# Nanobody variants against bacterial ribosomal protein bS16

Target, the bacterial small ribosomal subunit protein bS16: MLTIRLSRIGKKKKPYYRVVVIERTRPRDGRVKEAVGTYDPLKKPAEIKLDAERIKHWIGLGAQPSDTVRSFLRQQKIA

Starting nanobody (VHH), numbered sequentially along the chain: QVQLVESGGGLVQAGDSLRLACAASGITGGLLTRGWFRQAPGKEREYIARINWIGGSAYYADSVKGRYTISRDNAKNTAYLQMNSLKPEDTANYYCAASDYDDGGPRPSDYDYWGQGTQVTVSS

Modelled complex:
């Protein structure tokens, strides 16, 4: 199952995330197909950067956004 | 430092309702899944419910589906567990938990932060 979800890359006290397209088999166990954005929850306001063209491409191929990513897409009027 | 503090536990009668709260403090921007577990004496910790913090989707263990509701108040950084139609079998210490991942599942190992627990006792 192909998904678009957050992948944590920050250290213990510094949460920071990539938005990745991944072939999901287990929560932390999958091959990243592409990094298509970032999320920095510690910025004020929180910083959401998305590559709309790449995300639309992967959704067109059947990738399913997670609940979090779906919320981001609505906020930025991408889907 | 992240701290999770549960409240709202107590002694109630079968059929009653209770509302638990879990307030988070510290650097909470990475607490993307919040959940509830419970543990009765001599038993393993049991998954109850979880909520995706940003998107709001809620998930429930079959044992409580239809009786319990998890919700969130993002402004107060607080998750809630509304427990209705309580039974003596619901007697347990209830724990709030949070994960750095937005897809935290039903396993305790999916969660990185835990509260101290609040006791719920349901008498017949």
């Amino acid at each position: 199952m192909l998904t678009i979800r957050l992948s944590r890359i920050g250290k213990k006290k510094k949460p920071y995330y990539r938005v990745v397209v991944i072939e999901r088999t287990r929560p932390r166990d999958g091959r990243v197909k592409e990094a298509v954005g970032t999320y920095d929850p510690l910025k004020k306001p929180a910083e959401i950067k998305l590559d709309a063209e790449r995300i639309k491409h992967w959704i067109g191929l059947g990738a399913q956004p997670s609940d979090t990513v779906r919320s981001f897409l609505r906020q930025q009027k991408i889907a | 430092q992240v701290q999770l503090v549960e409240s709202g536990g107590g002694l109630v009668q079968a059929g009653d309702s209770l509302r638990l709260a879990c307030a988070a403090s510290g650097i909470t921007g990475g607490l993307l899944t919040r959940g509830w577990f419970r543990q009765a004496p001599g038993k393993e910790r049991e998954y109850i419910a979880r909520i995706n913090w940003i998107g709001g989707s809620a998930y429930y263990a079959d044992s409580v589906k239809g009786r319990y509701t998890i919700s969130r108040d993002n402004a107060k950084n607080t998750a809630y567990l509304q427990m209705n139609s309580l039974k003596p079998e619901d007697t347990a210490n209830y724990y709030c938990a949070a994960s750095d991942y937005d897809d935290g599942g039903p396993r305790p190992s999916d969660y990185d932060y835990w509260g101290q627990g609040t006791q719920v006792t349901v008498s017949s």

All structures and binding effects described here were computed, and none should be taken as an experimental measurement.

## 1. G56R

The G56R variant was predicted to bind the target far less avidly than the starting design, which served as the first template. In CDR2, G56 had made a backbone hydrogen bond to target D67, whereas the arginine variant could not be placed reliably. Arginine might seem a natural partner for aspartate, but its bulk probably disturbed the close approach of the loop. The template kept G56.

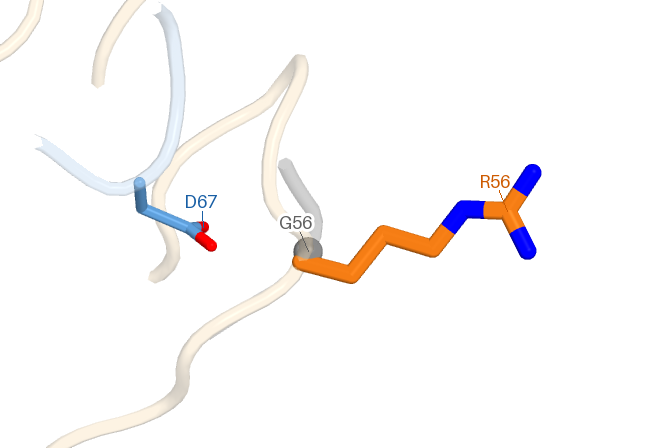
G56R laid onto the template's pose, with the old residue in gray, the new side chain in orange and target D67 in blue. Throughout, dashed lines are the polar contacts of just the one model drawn; some don't hold up in repeat predictions, and the text doesn't count them.

## 2. G29R

Under G29R, the modelled interface became weaker. G29, in CDR1, had only grazed target P15 and P41, and no dependable binding geometry emerged with arginine in its place. A long, charged side chain may have been a poor match for these nonpolar proline rings, or the loop may have needed the flexibility of glycine. The replacement was dropped.

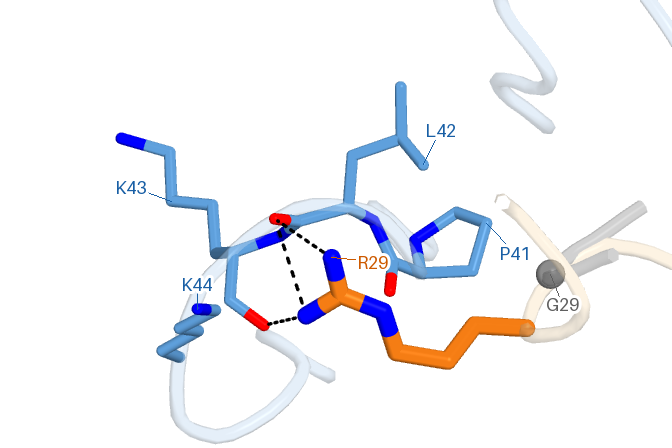
G29R shown with target P41, L42, K43 and K44.

## 3. G55H

For G55H, the computed effect on binding was unfavorable. G55, in CDR2, had lightly brushed D67 and S71 on a target helix. The histidine variant had no well-defined position on the target, so its contacts could not be read, although a ring could plausibly have crowded this part of the loop. The template was unchanged.

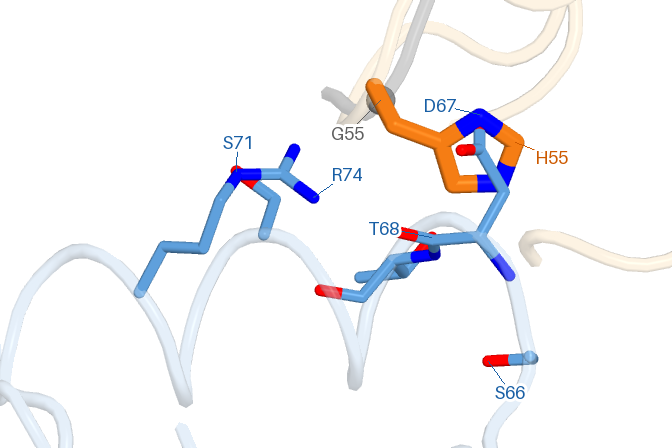
G55H superimposed on the template's pose, with target S66, D67, T68, S71 and R74.

## 4. N52K

When it came to N52K, predicted binding got worse. N52, in CDR2, had rested against target D67 and hydrogen-bonded to target T68; with lysine, the arrangement of the complex was uncertain. The short amide probably met the threonine at a distance that the longer lysine could not reproduce, and the nearby negative charge evidently did not compensate. N52 was retained.

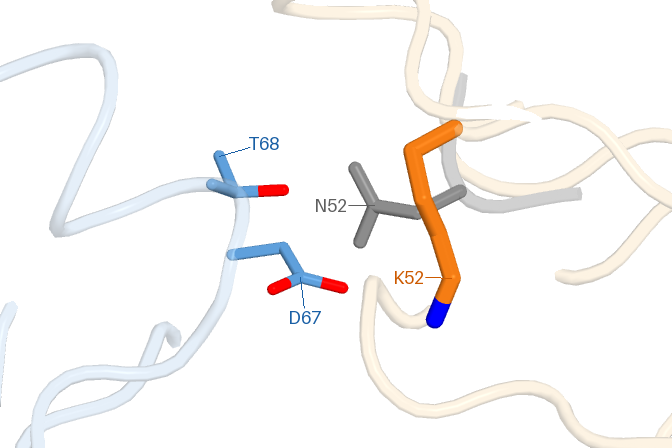
N52K beside target D67 and T68.

## 5. D100L

The D100L variant was expected to bind far more avidly than the template. In CDR3, D100 had lain against target R8, formed a salt bridge with it, and made a backbone hydrogen bond to target Y17. Leucine gave up the salt bridge but preserved the other contacts and extended the packing to target K12 and P15.

Arginine and lysine carry their charges at the ends of hydrocarbon stems, which together with a proline ring can offer a sizeable nonpolar surface. Covering that surface was probably worth more than the ion pair. This variant became the template.

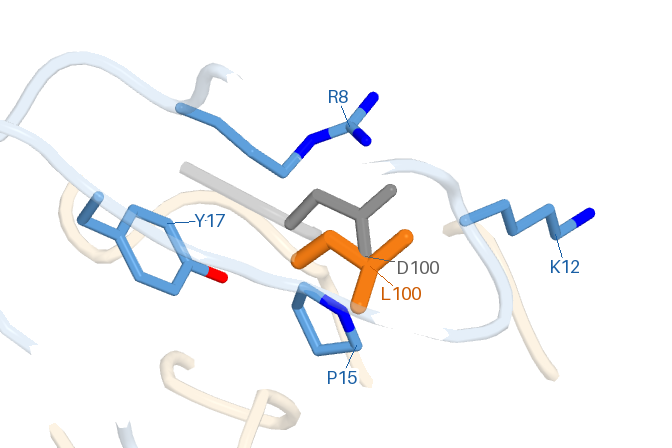
D100L among target R8, K12, P15 and Y17.

## 6. S57H

With S57H, the interface was predicted to become much weaker. S57, in CDR2, had hydrogen-bonded to target D67 through both its backbone and its side chain. Histidine preserved the backbone bond and leaned against the aspartate, but the side-chain bond disappeared. This suggested that a small hydroxyl aimed at the carboxylate mattered more than contact from a ring. The template kept serine.

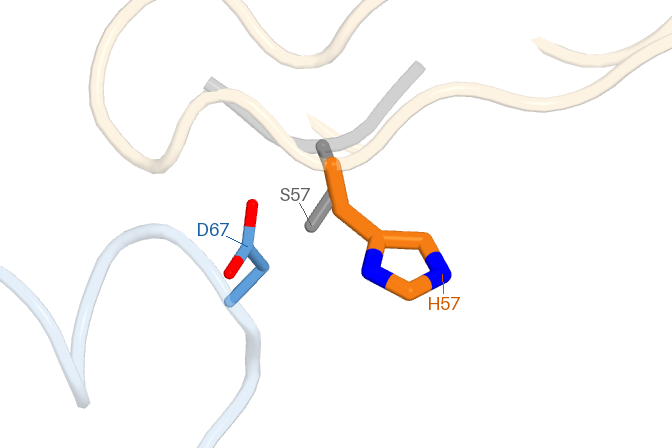
S57H next to target D67.

## 7. S57W

The modelled effect of S57W was strongly unfavorable for binding. Tryptophan spread across target D67, T68 and S71, but the hydrogen bonds from position 57 to target D67 vanished and the nanobody shifted. In the new orientation, binder L32 met target L6, binder Y59 hydrogen-bonded to target D67, and binder Y101 met target R5.

Meanwhile, binder I27 left target L42, binder G30 lost its backbone bond to target Y17, and binder N52 no longer rested against target D67. The indole apparently fitted only at the expense of more valuable interactions, and it was not carried forward.

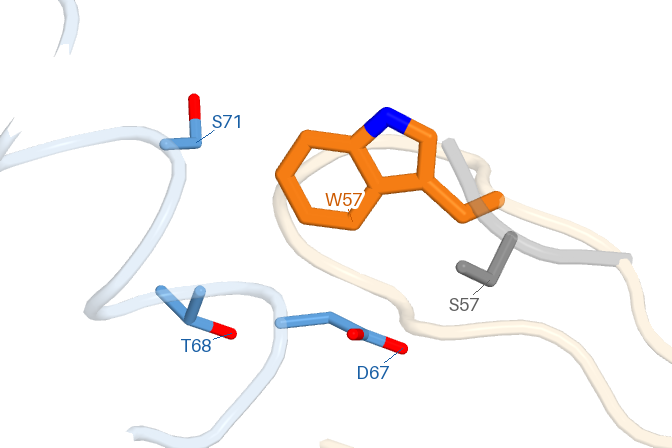
S57W with target D67, T68 and S71.

## 8. G29P

As for G29P, computed binding got much worse. In the current template, G29 had made only glancing contact with target Y39, P41 and L42. Proline settled against target P41 and L42, and binder Y101 gained contact with target R8. However, binder I27 lost target L42 and binder L100 lost target P15. The rigid ring may have reshaped CDR1, gaining local packing while disturbing it elsewhere. G29 stayed.

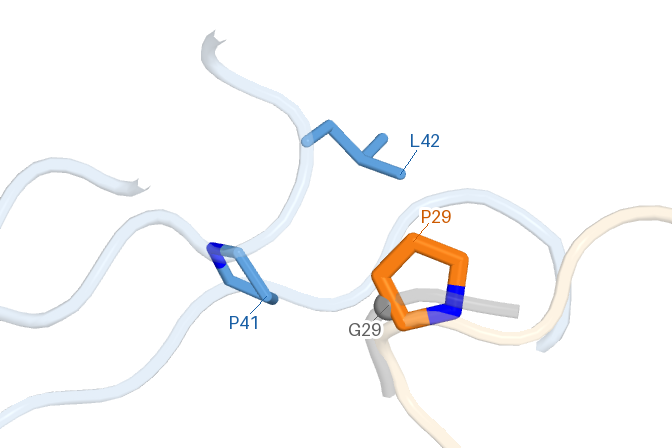
G29P alongside target P41 and L42.

## 9. I27T

The I27T variant was predicted to bind about as well as the template. I27, in CDR1, had packed against target L42, and threonine did the same. Both side chains branch at the beta carbon, so the smaller, more polar residue may have supplied all the shape this contact required. With no clear gain, the template kept isoleucine.

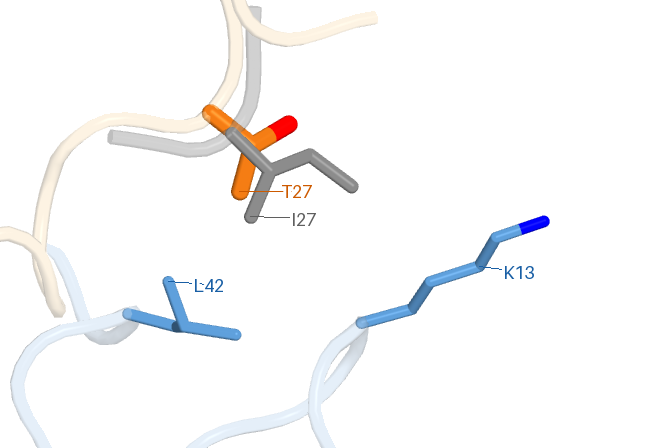
I27T shown with target K13 and L42.

## 10. G29V

Under G29V, the computed interface became far weaker. Glycine had skimmed target Y39, P41 and L42, while the valine variant yielded no trustworthy placement. Charged, cyclic and branched side chains had now all fared worse at this position, which pointed to a need for the small size or backbone freedom of glycine. The replacement was discarded.

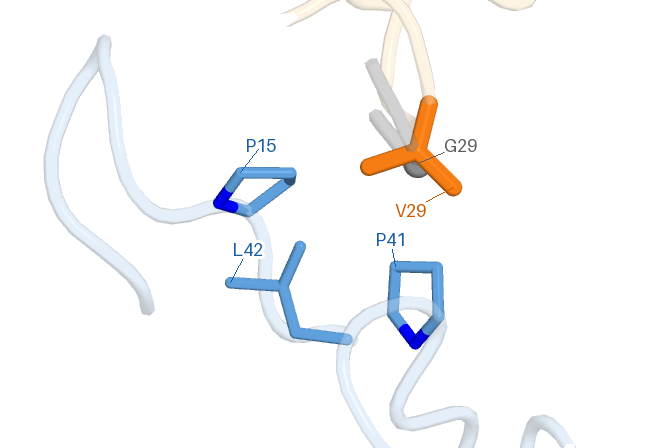
G29V with target P15, P41 and L42.

## 11. G56L

For G56L, the predicted effect on binding was highly unfavorable. G56 had only marginal contact with target D67 in this template, yet introducing leucine left the binding geometry unresolved. Since arginine had also been very costly here, the likelier problem was adding bulk to a loop that depended on glycine, whatever the charge. The template stood.

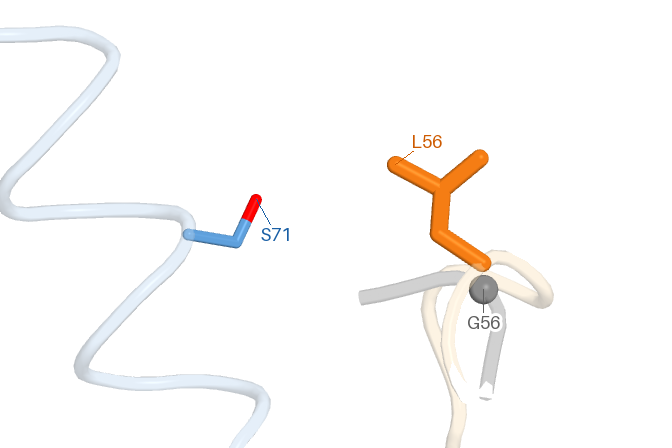
G56L shown with target S71.

## 12. D102S

When it came to D102S, modelled binding got far worse. D102, in CDR3, had nestled against target L6 and T68 and hydrogen-bonded to the latter. The serine variant gave no reliable complex. Serine can also form hydrogen bonds, but it probably lacked the reach or the strong acceptor character of the carboxylate. D102 was kept.

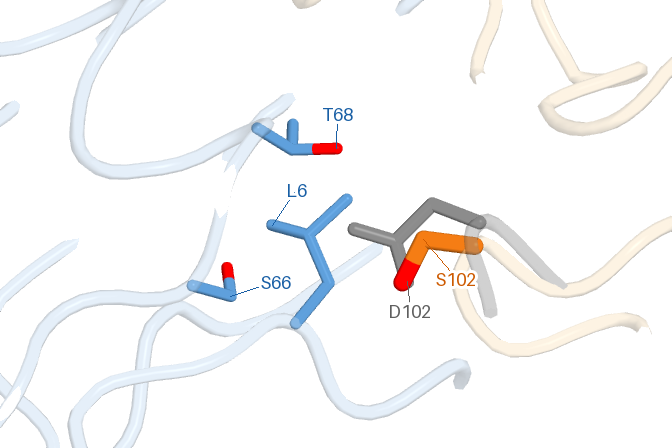
D102S overlaid on the template's pose, with target L6, S66 and T68.

## 13. G104V

The G104V variant was expected to bind more avidly than the template. Neither glycine nor valine at this CDR3 position touched the target consistently, and the differences appeared elsewhere. Binder G56 regained its backbone hydrogen bond to target D67, and binder Y101 came to lie against target R8. Binder D102 lost its packing with target L6 and T68 but kept its hydrogen bond.

These contacts did not clearly explain the gain. Valine allows fewer backbone conformations than glycine and may have steadied CDR3 in a useful shape. The variant, carrying both D100L and G104V, became the template.

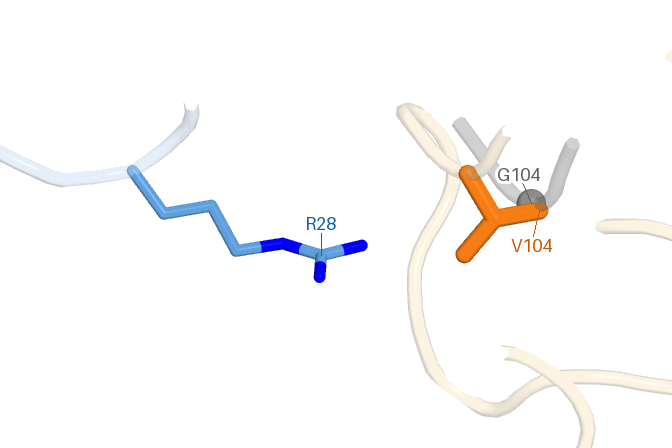
G104V shown with target R28.

## 14. Y113Q

With Y113Q, the predicted interface became weaker. Y113, at the end of CDR3, had lain against target K12, whereas glutamine made no lasting contact with the target. An aromatic ring offers a broad face for a lysine side chain, and the smaller, flexible amide probably could not substitute for it. The template retained tyrosine.

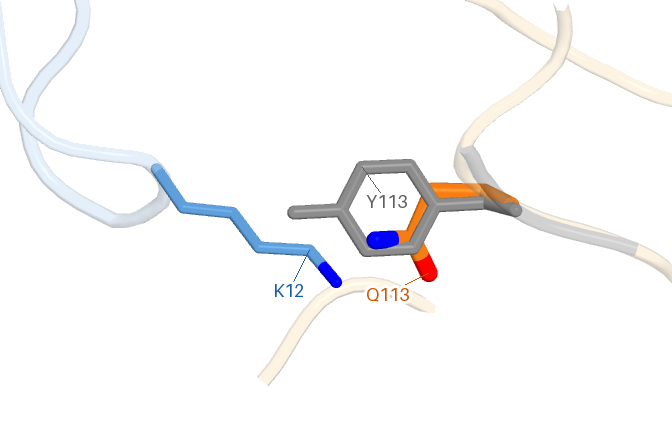
Y113Q with target K12.

## 15. G55D

The computed effect of G55D was strongly unfavorable for binding. Glycine had sat at the very edge of contact with target D67 and S71, and the aspartate variant could not be positioned with any certainty. Repulsion from target D67 may have contributed. Because histidine had also been unfavorable, however, limited room or a glycine-dependent loop shape was the more general explanation. G55 remained.

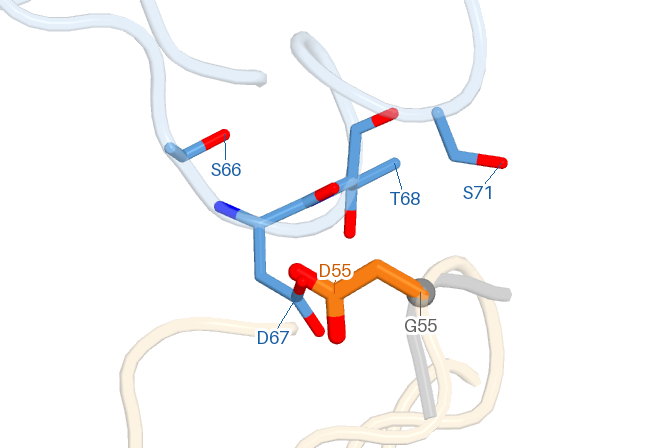
G55D laid onto the template's pose, with target S66, D67, T68 and S71.

## 16. L100Y

As for L100Y, predicted binding got worse. Tyrosine preserved the packing against target R8 and P15 and the backbone hydrogen bond to target Y17. It lost leucine's contact with target K12, however, and binder Y113 parted from that lysine too. The larger, flat ring seemed to fit this patch less well than a branched aliphatic side chain. The template kept L100.

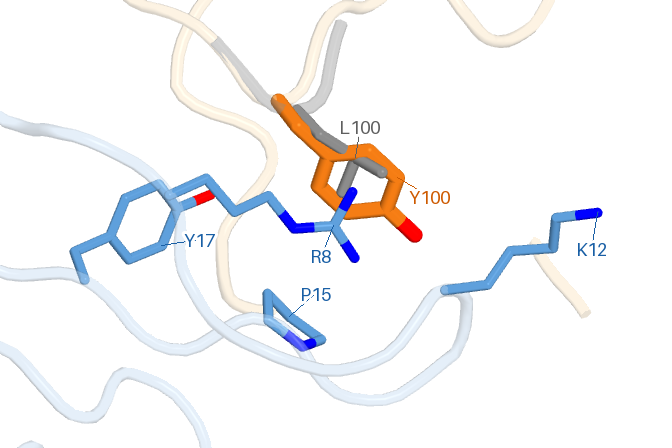
L100Y among target R8, K12, P15 and Y17.

## The resulting design

The best design overall was variant 13, which combined D100L and G104V. It was predicted to bind far better than the starting nanobody, and its interface was modelled with confidence.

Final sequence: QVQLVESGGGLVQAGDSLRLACAASGITGGLLTRGWFRQAPGKEREYIARINWIGGSAYYADSVKGRYTISRDNAKNTAYLQMNSLKPEDTANYYCAASLYDDVGPRPSDYDYWGQGTQVTVSS

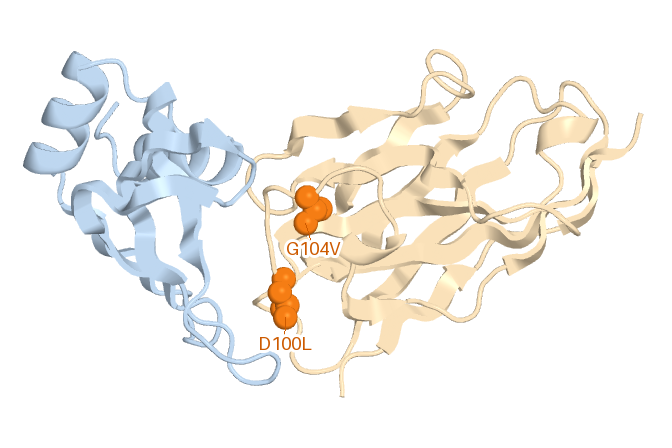
The whole final complex, with the target in pale blue, the binder in pale orange and the side chains introduced by D100L and G104V as orange spheres.

## What the predictions favored against bS16

In CDR3, the predictions favored leucine at binder position 100, against target R8, K12 and P15, over either an acid or a larger aromatic ring. They preferred aspartate to serine at 102 for the hydrogen bond to target T68, tyrosine to glutamine at 113 against target K12, and valine to glycine at 104, apparently for an indirect reason.

In CDR2, they favored short polar side chains, binder N52 and S57, hydrogen-bonded to target T68 and D67 respectively. In CDR1, position 27 accepted either isoleucine or threonine against target L42.

Other parts of the final interface were never varied, so their preferences remained untested. Binder G30 and L32 met target Y17, binder I54 lay against target Y39, T68 and F72, binder Y101 rested on target R8, and binder D103 formed a salt bridge with target R5.

The predictions argued against replacing the binder glycines at 29, 55 and 56, however sparse their contacts looked, and against trading the hydroxyl at 57 for a ring. Charge matching alone was a poor guide: positive residues near target D67 weakened predicted binding, while the basic patch around target R8 and K12 favored a well-fitted nonpolar side chain.